Engineer: The target is acyl carrier protein from Bauldia: MDTLGRVQKIIAEQLERPSDDVRPETRLENLGDSLDLIEVVYALEVEFKVDVPLNSKAPGESLDTVQDVARIIDRLVAEREAA

The starting design is a 75-residue minibinder: SDEVVNGFYERLKDDLPNYSEEEIKELIRDGLDIVFNGTEEEIDNLKDELANYMDEEAADRFAFMLIQYRNLQLQ

In silico complex, binder last:
Amino acid sequence: MDTLGRVQKIIAEQLERPSDDVRPETRLENLGDSLDLIEVVYALEVEFKVDVPLNSKAPGESLDTVQDVARIIDRLVAEREAA
Amino acid sequence: SDEVVNGFYERLKDDLPNYSEEEIKELIRDGLDIVFNGTEEEIDNLKDELANYMDEEAADRFAFMLIQYRNLQLQ
Repeated sequence: MDTLGRVQKIIAEQLERPSDDVRPETRLENLGDSLDLIEVVYALEVEFKVDVPLNSKAPGESLDTVQDVARIIDRLVAEREAA
Repeated sequence: SDEVVNGFYERLKDDLPNYSEEEIKELIRDGLDIVFNGTEEEIDNLKDELANYMDEEAADRFAFMLIQYRNLQLQ
């Protein structure tokens, strides 16, 4: 399962949502409040063994959708493996 | 605020089954005070202090949630 699929699964399980609710284009603000999203980030950090910055103002990156989260995680995993 | 405390309570109460709602909310208020007003040492010790009340995995998650909540408010 690719990063996007793994992220979708974790979000759906963490937030107790049907898989159909958690699509790549789904906006994070529609899935939960800030505490819900913090819990999701904790679960993702455990799964991928990365530190996910919650500040989406990093140059060239947005943090609006499920796909955006997966893209950030892909970058963090690649950086960890190159180190 | 009462809304933030209630939000944490709803997400943590199952990890503290032997404590009352008010005891859990007081713990949350104390944790919030530490992350907003505490020293770096107090924040660094937060997980270990929370582990007196809950198992270590729950303490790690709760400490993470408190710290990340503060970080979002300070942006």

How does it sit?

Analyst: Every structure and outcome here is a computed prediction, with no binding measured. From binder helix 1, Phe8 rests on target Leu35, and Arg11 forms salt bridges with target Asp33, Asp36 and Glu39. Binder helix 4 lies across the target's helical stretch from Ile38 to Glu45, and the binder's tail end reaches target loop residues Leu54 and Asn55. Each mutation is made in the best binder so far, called the reference.

Engineer: Is tyrosine 69 to phenylalanine expected to enhance or reduce affinity?

Analyst: It is expected to do neither. Either ring, on helix 4, only grazes target Leu35 and Ile38, so the hydroxyl seems dispensable.

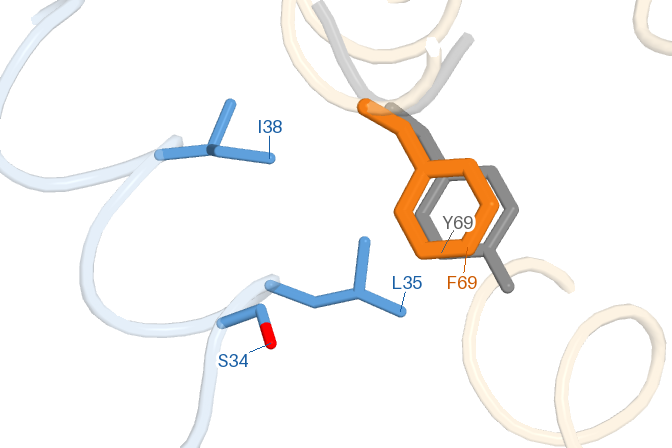
Tyrosine 69 to phenylalanine, with the old side chain gray, the new orange, and target Ser34, Leu35 and Ile38 blue. These views use one predicted model apiece and draw its polar contacts as dashes; the text goes by what most predictions agree on, which may be fewer bonds.

Engineer: I'm curious whether glycine 7 to alanine holds the target more firmly than the reference does.

Analyst: No, about as firmly, by prediction. This helix 1 position skims target Leu35 with or without the methyl group.

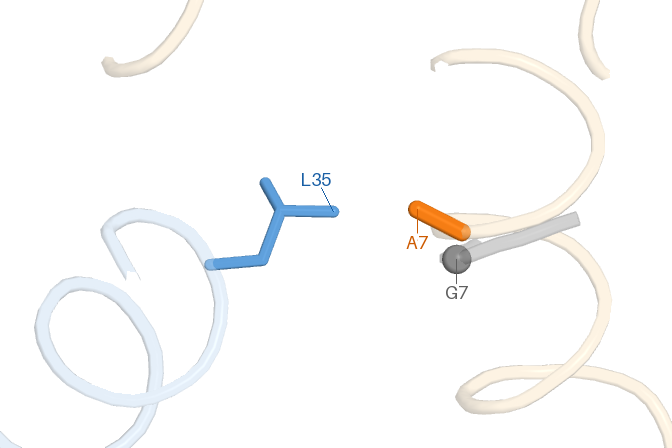
Glycine 7 to alanine, beside target Leu35.

Engineer: Is the leucine 72 to isoleucine variant a weaker or stronger partner?

Analyst: Neither, as modelled. On helix 4, leucine meets target Ile38 and Leu54. Isoleucine keeps only the Ile38 contact, at no evident cost.

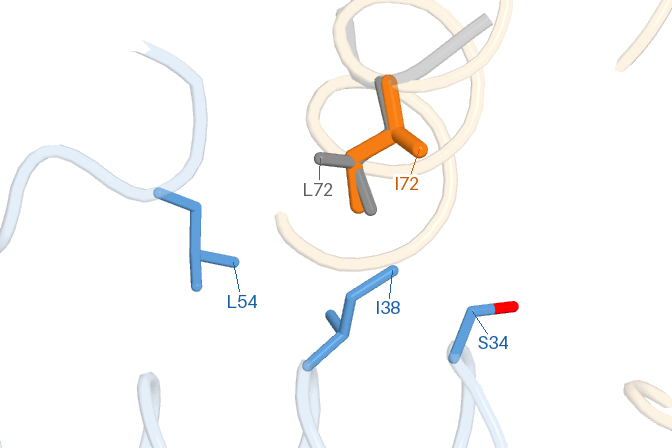
Leucine 72 to isoleucine, with target Ser34, Ile38 and Leu54.

Engineer: Should lysine 13 to arginine raise or lower affinity?

Analyst: No real change is expected. Neither side chain makes lasting contact with the target from this spot on helix 1.

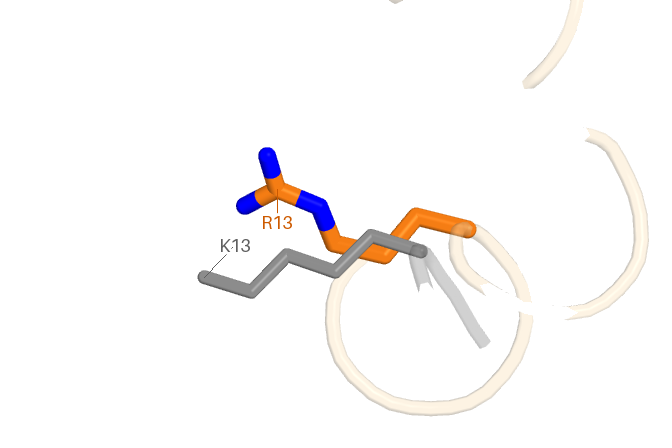
Lysine 13 to arginine, with no target residue near enough to draw.

Engineer: Does aspartate 60 to asparagine give a firmer hold?

Analyst: No, the predicted hold is similar. Aspartate, on helix 4, leans on target Tyr42 and hydrogen-bonds to it, while asparagine hardly reaches it. Binder Glu57 gains a hydrogen bond to that tyrosine, which may compensate.

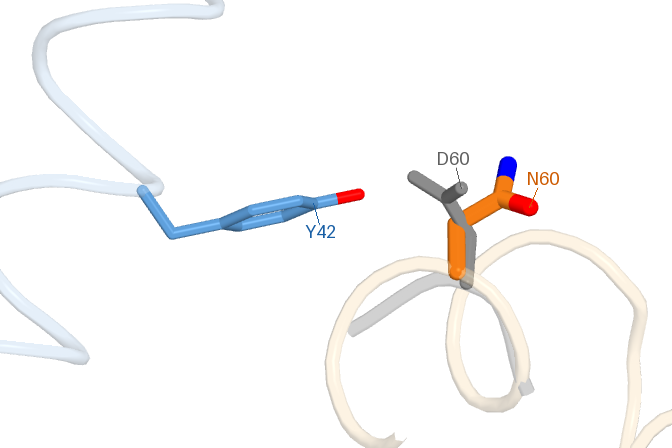
Aspartate 60 to asparagine, beside target Tyr42.

Engineer: Does arginine 11 to valine make a weaker or stronger partner?

Analyst: Weaker, the prediction says. Valine still touches target Glu39 but loses the Leu35 contact and the salt bridges to Asp33, Asp36 and Glu39. Helix 4 gains some contacts and loses another, but the likely cause is removing a positive charge from an acidic patch.

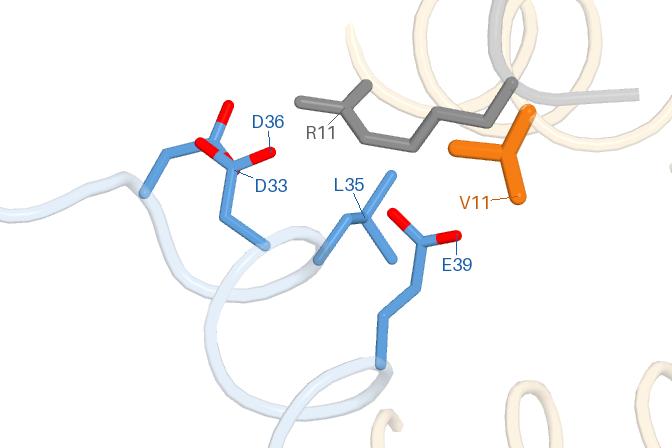
Arginine 11 to valine, with target Asp33, Leu35, Asp36 and Glu39.

Engineer: Is phenylalanine 8 to lysine expected to be affinity-enhancing or affinity-reducing?

Analyst: It is expected to be sharply reducing. Phenylalanine lies against target Leu35, whereas the variant cannot be placed reliably on the target. Its contacts are therefore unknown, though a charge probably suits that hydrophobic spot poorly.

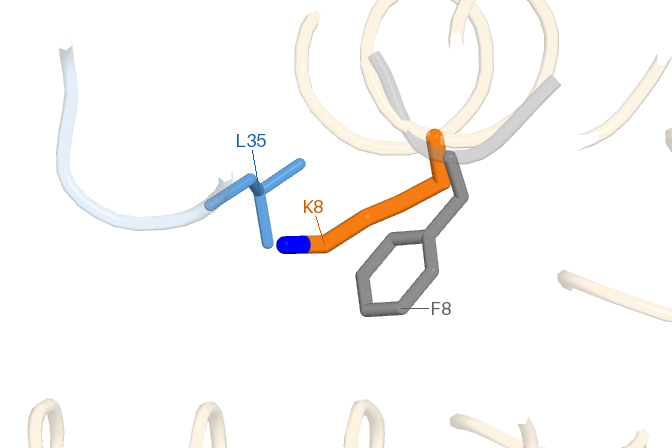
Phenylalanine 8 to lysine, overlaid on the reference pose near target Leu35.

Engineer: I wonder whether phenylalanine 64 to tyrosine binds the target more firmly.

Analyst: No, computed binding is about level. Both rings reach from helix 4 to target Ile38, Tyr42 and Glu45. Tyrosine gives up target Val41 and adds a hydrogen bond to Glu45, perhaps an even trade.

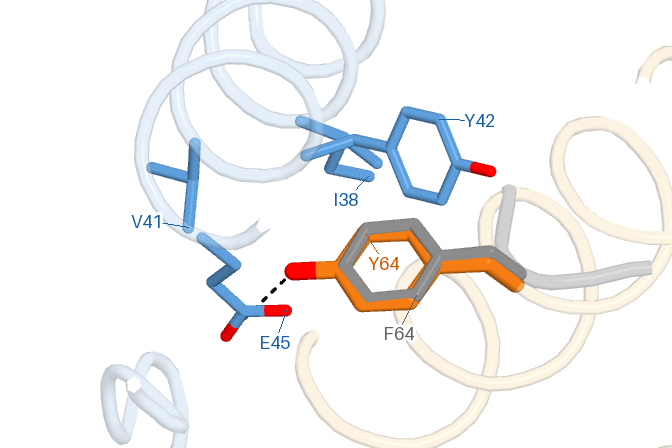
Phenylalanine 64 to tyrosine, with target Ile38, Val41, Tyr42 and Glu45.

Engineer: Is the glutamine 68 to leucine variant weaker or stronger?

Analyst: Weaker, as modelled. Leucine keeps this helix 4 position's contacts with target Ile38 and Leu54 and even adds Val41, so packing doesn't explain the loss. A polar amide may be better suited beside the target loop's backbone.

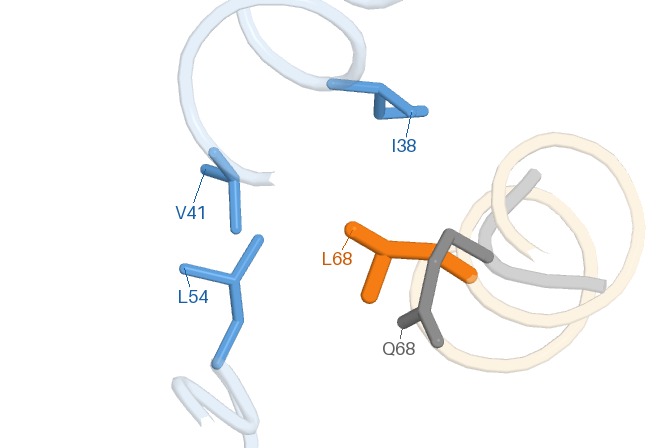
Glutamine 68 to leucine, with target Ile38, Val41 and Leu54.

Engineer: Would arginine 11 to tyrosine enhance or reduce affinity?

Analyst: A large reduction is expected. Tyrosine stays against target Leu35 and Glu39 and hydrogen-bonds to Asp36 through both side chain and backbone, but the salt bridges vanish. Binder Asp60 and Met65 also lose some packing. Neutral hydrogen bonds seem a poor substitute for charge here.

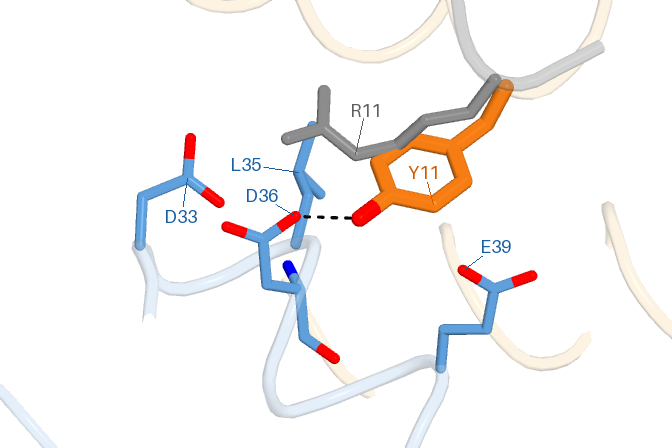
Arginine 11 to tyrosine, with target Asp33, Leu35, Asp36 and Glu39.

Engineer: Does asparagine 18 to aspartate leave the target bound more firmly?

Analyst: No, about as firmly in the prediction. The position lies in a binder loop, where neither residue steadily engages the target.

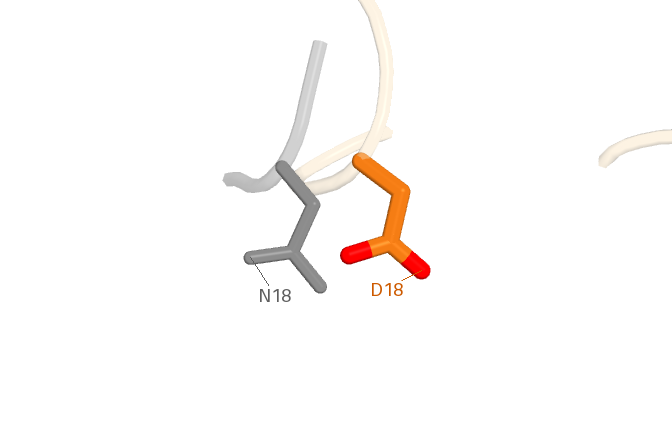
Asparagine 18 to aspartate, with no target residue close enough to show.

Engineer: Is the arginine 61 to glycine variant a weaker or stronger partner?

Analyst: It is predicted to be weaker. From helix 4, arginine forms a salt bridge with target Glu39 and lies against Tyr42. Glycine loses the bridge and only brushes the ring. Those losses probably account for it, and glycine may also loosen the helix.

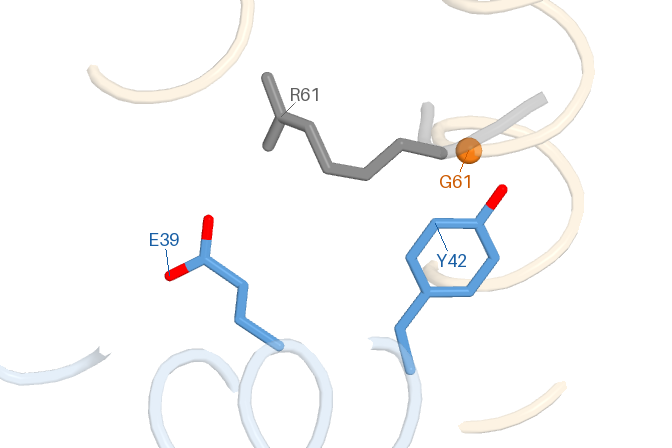
Arginine 61 to glycine, with target Glu39 and Tyr42.

Engineer: Is arginine 61 to lysine expected to raise or lower affinity?

Analyst: It is expected to raise it, and this variant becomes the reference. Lysine preserves the salt bridge to target Glu39 and the contact with Tyr42, and now also nestles against Glu39. The slimmer side chain may bring the same charge with a better fit.

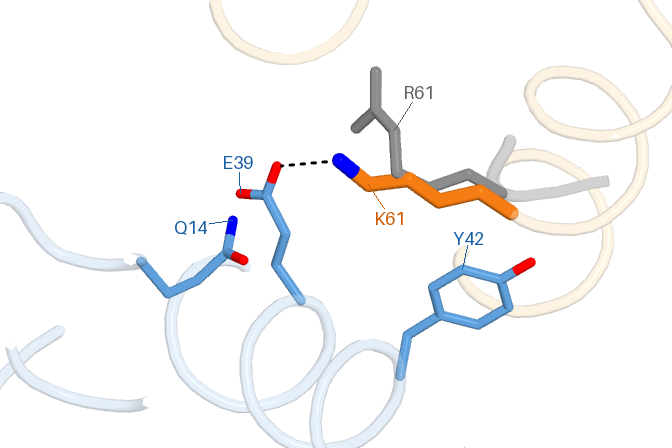
Arginine 61 to lysine, with target Gln14, Glu39 and Tyr42.

Engineer: I'm curious whether arginine 11 to lysine grips more firmly than this new reference.

Analyst: No, the modelled grip is much the same, so arginine stays. In this reference it bridges to target Asp33 and Asp36, while lysine bridges to Asp36 and Glu39. Both touch target Leu35. Positive charge seems to matter more than the exact pairing.

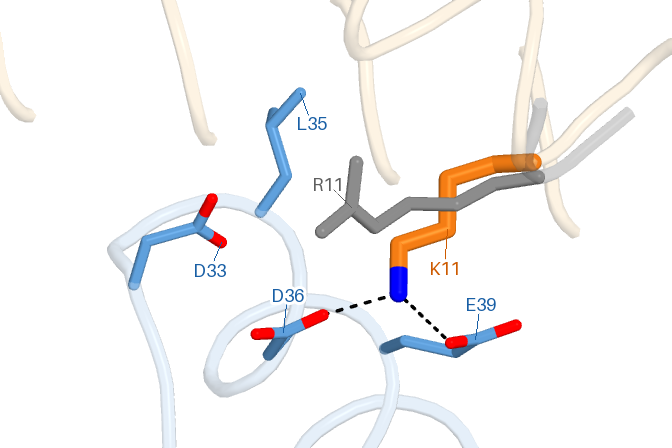
Arginine 11 to lysine, with target Asp33, Leu35, Asp36 and Glu39.

Engineer: Does lysine 61 to serine make a weaker or stronger partner?

Analyst: Weaker, by computation. Serine still meets target Tyr42 but loses both the packing and the salt bridge with Glu39. As with glycine, the missing charge is the likely reason.

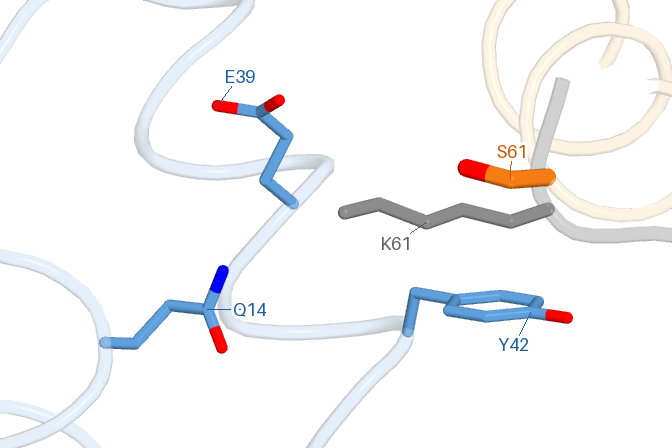
Lysine 61 to serine, with target Gln14, Glu39 and Tyr42.

Engineer: Should tyrosine 69 to glutamate enhance or reduce affinity?

Analyst: A steep reduction is expected. Although tyrosine only skims target Leu35 and Ile38, the variant has no dependable bound arrangement. A negative charge may be unwelcome near this hydrophobic patch and its acidic neighbours, or the ring may support the binder's own fold.

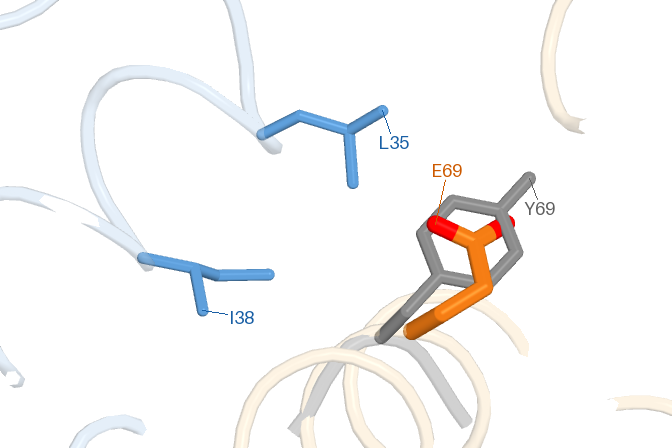
Tyrosine 69 to glutamate, overlaid on the reference pose near target Leu35 and Ile38.

Engineer: Does phenylalanine 64 to glutamine hold the target more firmly?

Analyst: Yes, more firmly as predicted, so it joins Lys61 in the reference. The ring touches target Ile38, Val41, Tyr42 and Glu45, while glutamine keeps only Tyr42. Meanwhile binder Gln68 gains hydrogen bonds to the backbone of target Val52 and Leu54, and binder Tyr69 settles onto target Ile38. Less bulk may let helix 4 seat better, though these same contacts appear in some variants predicted to be weaker, so they cannot be the whole explanation.

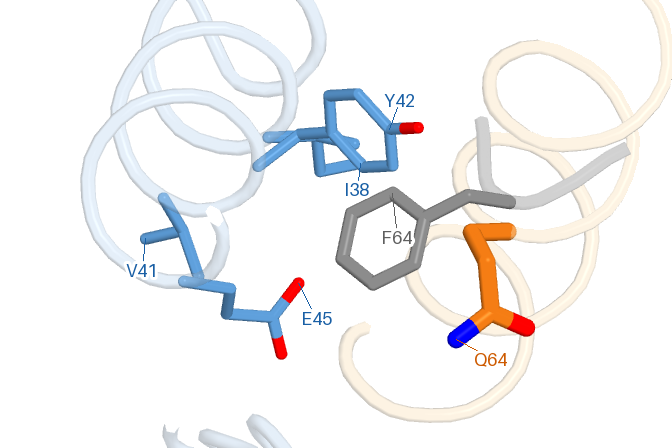
Phenylalanine 64 to glutamine, with target Ile38, Val41, Tyr42 and Glu45.

Engineer: Is the glutamine 64 to valine variant weaker or stronger?

Analyst: Neither, in the model, and glutamine stays. Both rest on target Tyr42, suggesting that shedding the large ring matters more than adding an amide.

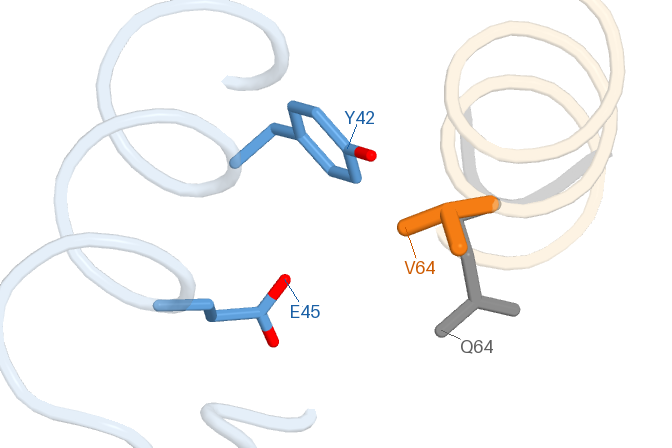
Glutamine 64 to valine, with target Tyr42 and Glu45.

Engineer: Is asparagine 71 to phenylalanine expected to raise or lower affinity?

Analyst: It is expected to lower it greatly. Asparagine, late in helix 4, meets target Asn55. Phenylalanine keeps that contact and adds target Pro53, so the contacts leave the drop unexplained.

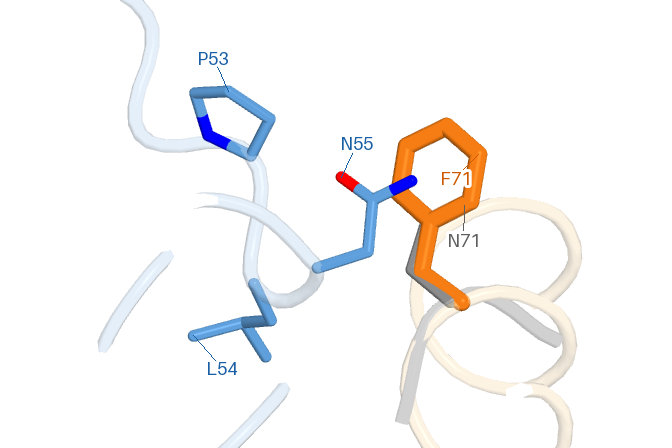
Asparagine 71 to phenylalanine, with target Pro53, Leu54 and Asn55.

Engineer: Which design comes out best overall?

Analyst: The one carrying arginine 61 to lysine and phenylalanine 64 to glutamine, which is predicted to bind better than the start, with a confidently modelled interface: SDEVVNGFYERLKDDLPNYSEEEIKELIRDGLDIVFNGTEEEIDNLKDELANYMDEEAADKFAQMLIQYRNLQLQ

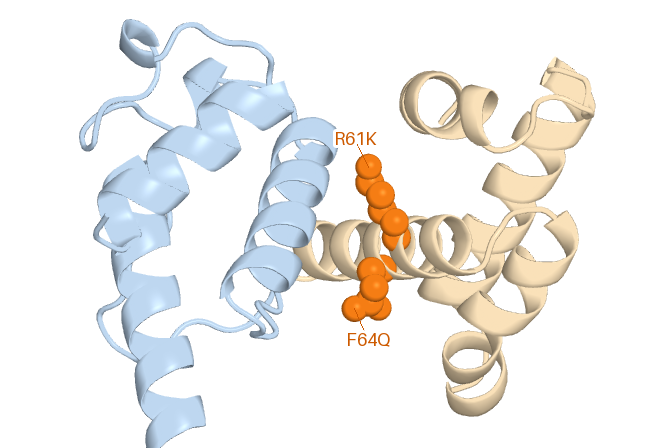
The final complex, with the target pale blue, the binder pale orange, and the changed side chains, Lys61 and Gln64, as orange spheres.

Engineer: What does this target want from a binder?

Analyst: The predictions favor positive charge facing target Asp33, Asp36 and Glu39: arginine or lysine at binder position 11, and preferably lysine at 61. Against target Leu35 and Ile38, they favor hydrophobic binder residues, with phenylalanine at 8, an aromatic ring at 69, and leucine or isoleucine at 72. Binder Met65 also contacts this patch but is untested. At binder position 64, beside target Tyr42, glutamine or valine fares better than a large ring. Along the target loop from Val52 to Asn55, the binder's polar Gln68 and Asn71 are preferred to the hydrophobic replacements tried.

The predictions argue against removing the binder's charge at 11 or 61, putting lysine at 8 or glutamate at 69, and assuming that more contacts mean tighter binding.